Researcher: The target is glycine cleavage system H protein from Pseudomonadota.

Target sequence: MHSDYPEDRLYHPDALWLMPQGDGEALIGINHHAQKSLGPVMFVDLPRVGAGIRQHAPLGTIESRKAVSDMIAPASGTVLAVNPRLRGEPALLNSDPYGEGWALRVRLAAPADSSGLLAAGDYVKQLVGTGGR

Starting minibinder: SEERRRRRQAREDAGFAAARLEFILQFDDPREKLKRAARAARYFARRVEDSPFSDEIRRLQAEVQRLGARGNPGDAERVRELTRRLIEAQRRQ

The predicted pose of the binder on its target:
């Protein structure tokens, strides 16, 4: 039951995950907390291939009946690919946020800046601490 | 050709944007509509710069984005009207 926050990737406090792929590339998506908080996703707006993203800045949006939220970039880099299925199948973000619901693949601007990212256990501690208040 | 590919992409992007705005207009709360329309406009603007969209779409998009970014509740009805015109223009693309 630890699959809610896989340990093979890093987590931004604002709920996007980053999974290194080698050769300076990474996959990015939303985590379990984000997809649960949003409910069924209706629209996802992602940057175009070739666009730059900056750590801690918005890279796109996710829209549901319940909420509209900015996607906060977990790292700086350049977009290599976006998930072509998300325009027609945005609910993949809910059903498989760590797999088929991936959002973008990026070339990282520099080695991952760990100052902004959490291991799964630390992310979970952050959730319990803020939610417990 | 490259130009034909760009026009096809623009038409698809406009259709997606229109569908999103139509969804947004279904909300009853004017503040929720304004907030959502402003965000939608901001992200669609990134695609307008590189695409062969009509001048009408460009102007409407920019105005929705501008008013939405201000967040003034008094602009909610204006933004709603502009959004309807934008949807119509996007559907014609």
């Amino acid at each position: 039951m630890h699959s809610d926050y896989p340990e093979d990737r890093l987590y931004h406090p604002d709920a996007l995950w980053l999974m290194p792929q080698g050769d300076g590339e990474a996959l990015i998506g939303i985590n379990h907390h984000a997809q649960k908080s949003l409910g069924p996703v209706m629209f996802v707006d992602l940057p175009r291939v070739g666009a730059g993203i900056r750590q801690h800045a918005p890279l796109g949006t996710i829209e549901s009946r319940k909420a509209v939220s900015d996607m906060i970039a977990p790292a700086s880099g350049t977009v290599l690919a976006v998930n072509p299925r998300l325009r027609g199948e945005p609910a993949l973000l809910n059903s498989d946020p760590y797999g088929e619901g991936w959002a973008l693949r990026v070339r990282l601007a520099a080695p991952a800046d760990s100052s902004g990212l959490l291991a799964a256990g630390d992310y979970v501690k952050q959730l319990v601490g803020t939610g417990g208040r | 050709s490259e130009e034909r590919r760009r026009r096809r992409q623009a038409r698809e992007d406009a259709g997606f944007a229109a569908a999103r705005l139509e969804f947004i207009l279904q909300f009853d709360d004017p503040r929720e509509k304004l907030k959502r329309a402003a965000r939608a406009a901001r992200y669609f603007a990134r695609r307008v710069e590189d695409s062969p969209f009509s001048d009408e779409i460009r102007r409407l998009q920019a105005e929705v984005q501008r008013l939405g970014a201000r967040g003034n509740p008094g602009d909610a009805e204006r933004v709603r009207e502009l959004t309807r015109r934008l949807i119509e223009a996007q559907r014609r693309q």

Modeller: Every structure and outcome here rests on a model's prediction of the interface, not on measurement.

Researcher: How would binding shift if the binder took on Y43->D?

Modeller: It would probably strengthen, making this variant the template for the next trial. On binder helix 2, tyrosine lies against target D45, G60 and T61. Aspartate hydrogen-bonds to T61, while binder R20 lets go of D45 and T61. A short polar residue may fit better here, despite the like charge of D45.

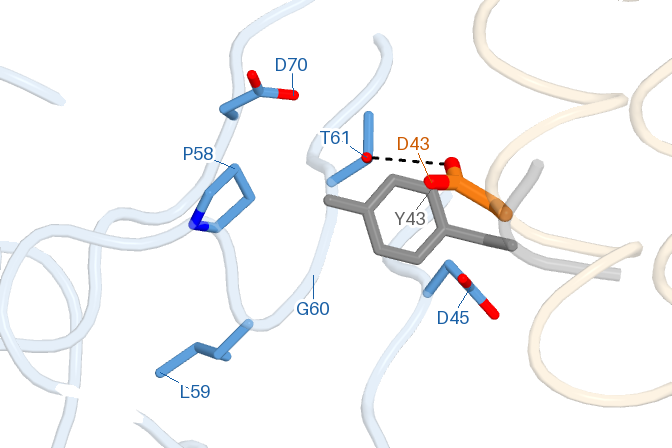
Y43->D near target D45, G60 and T61, with the old side chain gray, the new one orange and target residues blue. The close-ups each come from a single predicted structure, whose polar contacts are dashed; the text follows the consensus of the predictions, so the two can differ.

Researcher: Characterise the binding outcome of K35->R.

Modeller: Predicted binding is unchanged, so lysine stays. This helix 2 residue only grazes target V68, and arginine finds no lasting contact, which suggests the position contributes little.

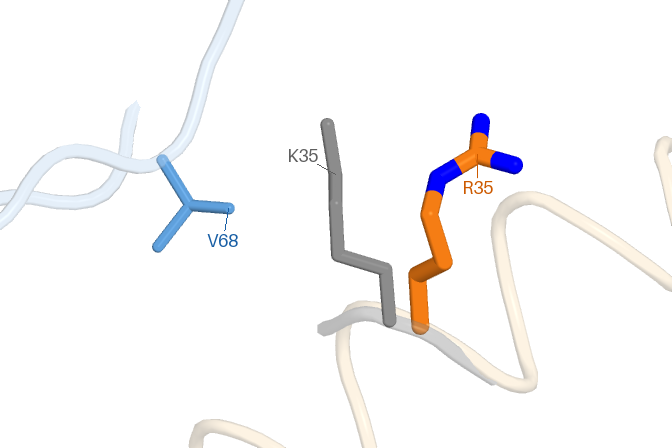
K35->R near target V68.

Researcher: Does the R36->Y variant lose affinity?

Modeller: Yes, predicted affinity falls sharply. From helix 2, arginine forms a salt bridge with target E63, hydrogen-bonds to the backbone of S64 and R65, and rests against A67 and V68. The variant has no reliable pose, plausibly because tyrosine supplies neither the charge nor the several hydrogen-bond donors.

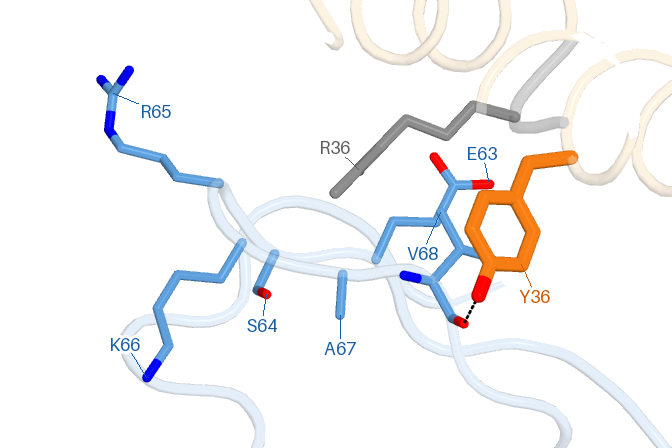
R36->Y beside target E63, S64, R65 and V68.

Researcher: Suppose F16->Q/R20->I were introduced. What would happen?

Modeller: Binding would probably weaken greatly. On helix 1, F16 touches target F43, V44 and R87, while R20 touches F43 and pairs with E63. The variant cannot be placed with confidence. It gives up an aromatic ring and a charge together, so neither mutation can be singled out.

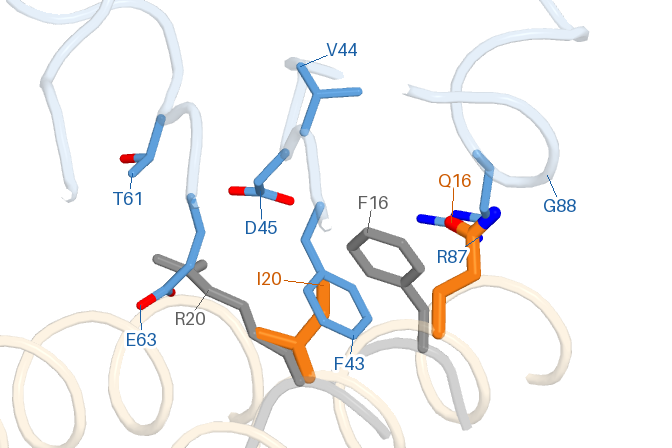
F16->Q/R20->I laid onto the earlier pose, near target F43, V44, E63 and R87.

Researcher: Is binding better after R39->E, or not?

Modeller: It is predicted to be far worse. Arginine on helix 2 lies against target V68 and forms a salt bridge with D70. Glutamate may be repelled by that aspartate, though there is no trustworthy pose to confirm it.

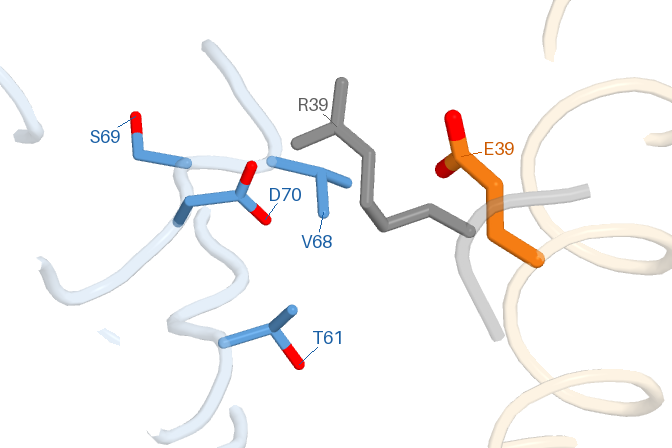
R39->E near target V68 and D70.

Researcher: Can the R39->V variant out-bind the template?

Modeller: Yes, in the prediction, and it becomes the template. Valine gives up the bridge to target D70 but keeps contact with V68, and binder R46 gains a salt bridge to target D45. A compact nonpolar side chain seems to suit V68 well enough to make the charge dispensable.

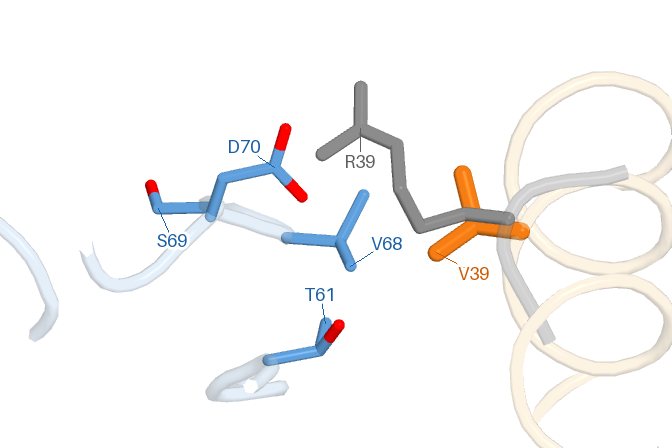
R39->V near target V68 and D70.

Researcher: How would binding shift with R20->E?

Modeller: It would likely weaken severely. Arginine touches target F43 and pairs with E63, which glutamate would presumably repel. The binder adopts a different pose, with E20 against target P20, G22, G24 and L108, so these contacts are not additions to the existing interface.

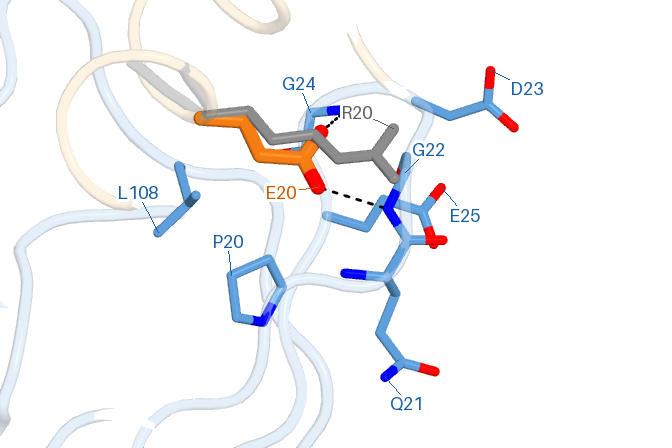
R20->E with the old binder laid onto the new pose, near target P20, G22, G24 and L108.

Researcher: Characterise the outcome of V39->T.

Modeller: Modelled binding is impaired, so valine stays. Both residues touch target V68 and have similar shapes, but threonine swaps a methyl for a hydroxyl. That polarity probably suits a hydrophobic neighbour less well.

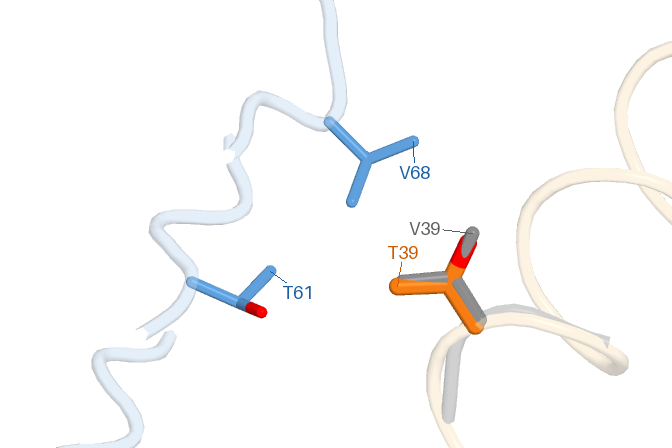
V39->T near target T61 and V68.

Researcher: Does the R4->E/F16->Y variant lose affinity?

Modeller: No, predicted affinity is preserved, and the template stands. Position 4 on helix 1 has no stable target contact with either residue. Tyrosine keeps the ring's contacts with target F43 and R87 and adds a hydrogen bond to the V44 backbone, without a net gain for the pair.

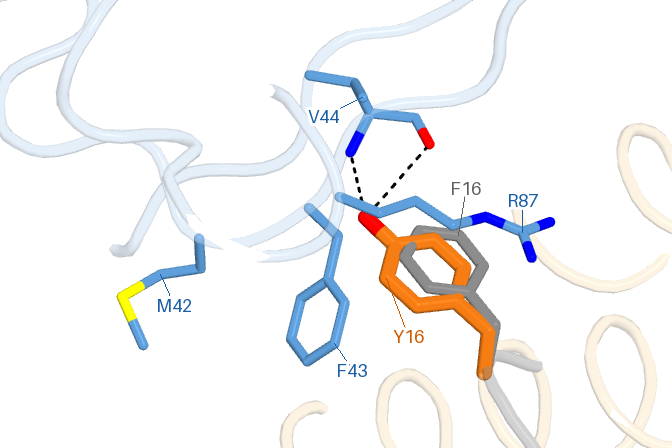
F16->Y near target F43, V44 and R87.

Researcher: Suppose F16->Y/F53->V were introduced. What then?

Modeller: Binding would likely improve, and both mutations enter the template. Tyrosine again adds its bond to the backbone of target V44. Binder position 53, in a loop, makes no lasting target contact before or after. Neither mutation appears alone, and the contacts do not explain why this pair fares better than the previous one.

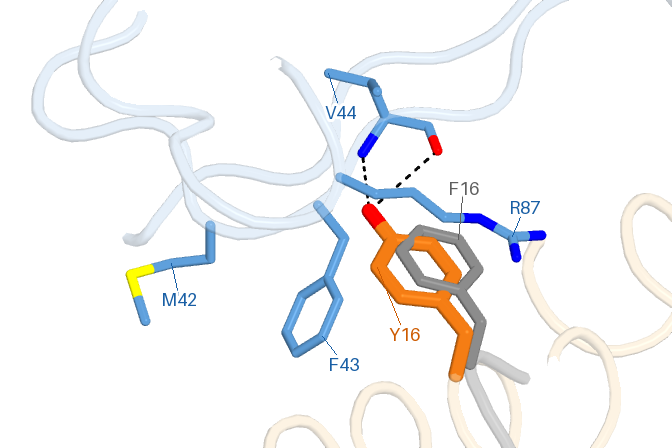
F16->Y beside target M42, F43, V44 and R87.

Researcher: Is binding better after R47->K, or not?

Modeller: Not better; it is predicted to be unchanged, so arginine stays. On helix 2, lysine preserves the salt bridge to target D45 and the backbone hydrogen bonds involving L46 and R48. Either long, positive side chain appears to serve.

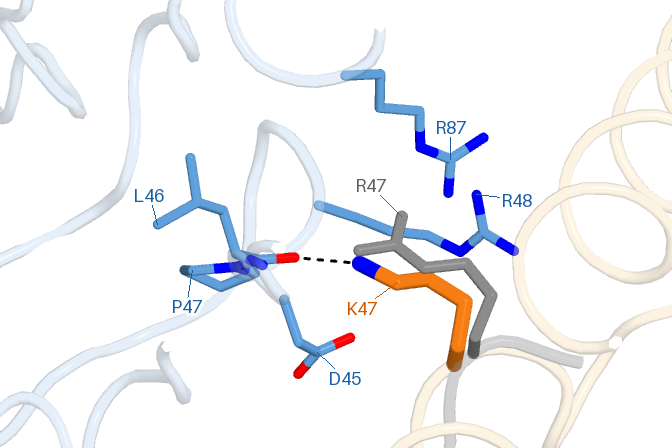
R47->K near target D45, L46 and R48.

Researcher: Can the D43->N variant out-bind the template?

Modeller: No, it is predicted to fall far short. Asparagine keeps the hydrogen bond to target T61 and replaces the charge clash at D45 with another, which looks favorable. However, binder I24 loses its contact with target E63, and binder R36 its contacts with A67 and V68. Perhaps aspartate's charge helps arrange the binder's nearby arginines, but the local contacts do not explain the drop.

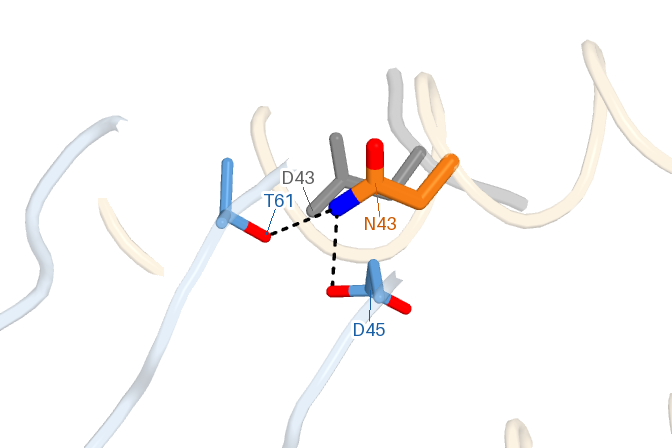
D43->N near target D45 and T61.

Researcher: How would binding shift with E77->A?

Modeller: It would probably not shift, and the template stands. Neither glutamate nor alanine engages the target from this position on helix 4.

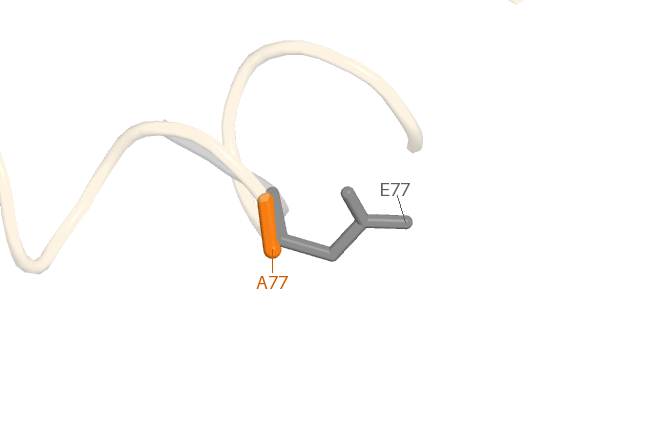
E77->A, with no target residue close enough to be drawn.

Researcher: Characterise the outcome of D13->Y/F23->L.

Modeller: Predicted binding is badly impaired. On helix 1, position 13 trades salt bridges with target R48 and R87 for a hydrogen bond to D45. Binder F23 spans target M42, F43, E63, S64 and R65, whereas leucine reaches only M42. Either loss could matter, and this trial cannot separate them.

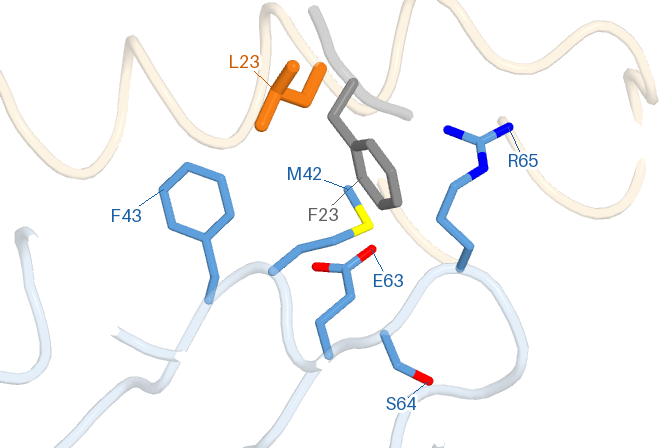
F23->L near target M42, F43, E63 and R65.

Researcher: Does F23->V on its own lose affinity?

Modeller: Yes, computed affinity drops. Valine still touches target M42 and F43 but no longer reaches E63, S64 or R65. Being hydrophobic seems insufficient here, as the broad ring covers both stretches of the target at once.

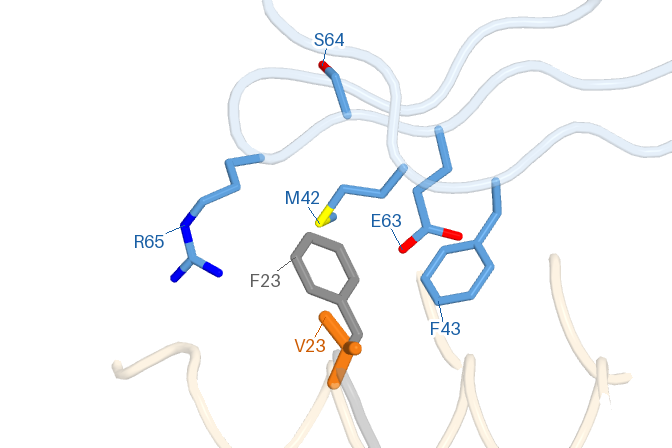
F23->V near target M42, F43, E63 and R65.

Researcher: Suppose R42->P were introduced. What would happen?

Modeller: Binding would probably weaken a great deal. Arginine hydrogen-bonds to target T61 and pairs with D70, while proline holds no contact. Lacking a backbone amide hydrogen, proline may also distort helix 2, so the cost need not come from the lost charge alone.

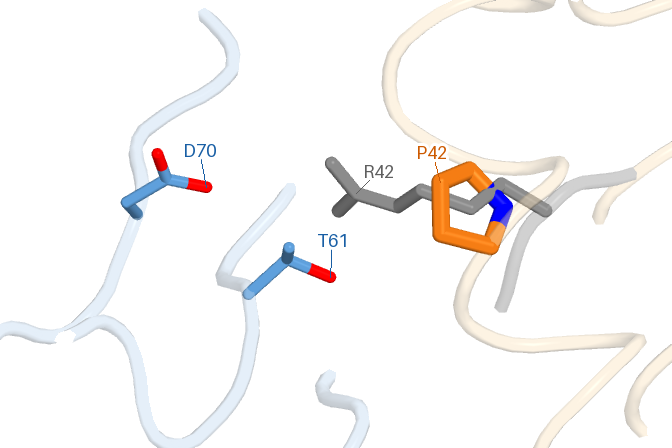
R42->P near target T61 and D70.

Researcher: Is binding better after R36->Y on the current template?

Modeller: No, it is again predicted to be far worse, with no dependable pose. Arginine still ties target E63 to the backbone of S64 and R65 in this template, and the mutations adopted since apparently cannot make up for removing it.

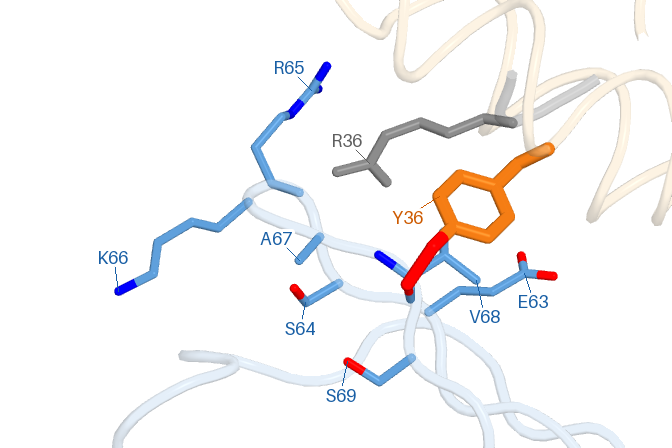
R36->Y near target E63, S64, R65 and A67.

Researcher: Can G15->Q/R47->Q out-bind the template?

Modeller: No, it ties in the prediction and is not kept. Position 15 on helix 1 has no steady partner either way. Q47 keeps the hydrogen bond to the backbone of target L46, but loses the D45 salt bridge and the R48 contacts. Relief from repulsion by target R48 and R87 may offset that.

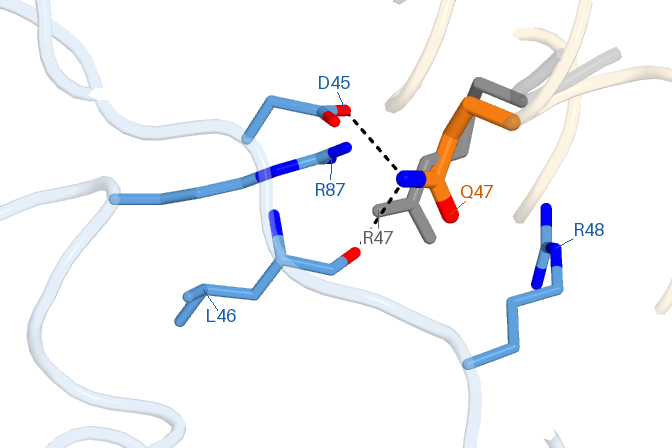
R47->Q near target D45, L46, R48 and R87.

Researcher: How would binding shift with A19->R?

Modeller: It would probably stay the same, so alanine remains. Both residues touch target F43 from helix 1, and the longer arginine finds no additional partner.

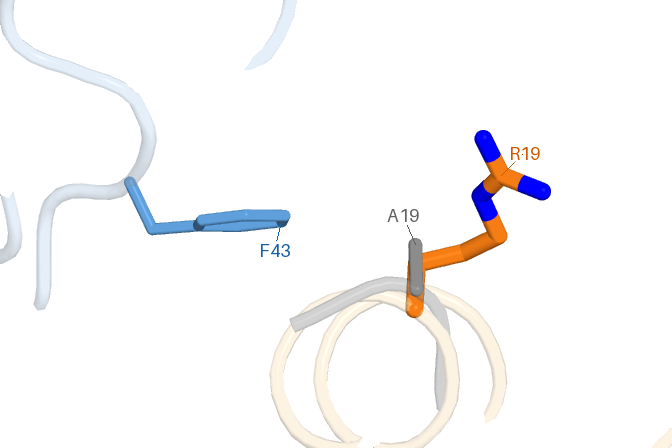
A19->R beside target F43.

Researcher: Which design ranks best overall?

Modeller: The one carrying F16->Y/R39->V/Y43->D/F53->V. It is predicted to bind far better than the start, with a confidently modelled interface.

Final sequence: SEERRRRRQAREDAGYAAARLEFILQFDDPREKLKRAAVAARDFARRVEDSPVSDEIRRLQAEVQRLGARGNPGDAERVRELTRRLIEAQRRQ

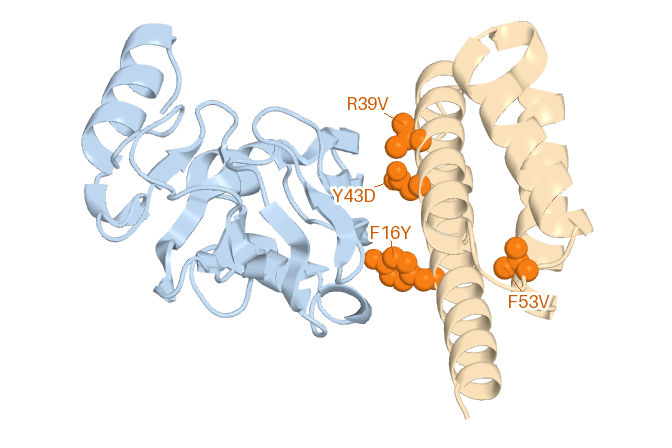
The whole final complex, with the target pale blue, the binder pale orange and side chains that differ from the start as orange spheres.

Researcher: What does this target want from a binder?

Modeller: The predictions favor two helices laid against its strands, combining packing with matched charges. On helix 1, they favor aromatic rings at 16 and 23 around target F43, with binder F23 also reaching target E63 to R65. Binder R20 and, on helix 2, R36 both pair with target E63. Binder D13 pairs with target R48 and R87, though its contribution is never isolated.

Helix 2 also does best with a small nonpolar valine at 39 against target V68, arginine at 42 facing target D70, and aspartate at 43 beside target T61. Binder positions 19, 35, 47 and 77 tolerate the replacements tried.

The predictions argue against glutamate at binder 20 or 39, threonine at 39, tyrosine at 36, a smaller side chain at 23 and proline at 42. They also disfavor tyrosine or asparagine at 43, even though both avoid the like charge of target D45.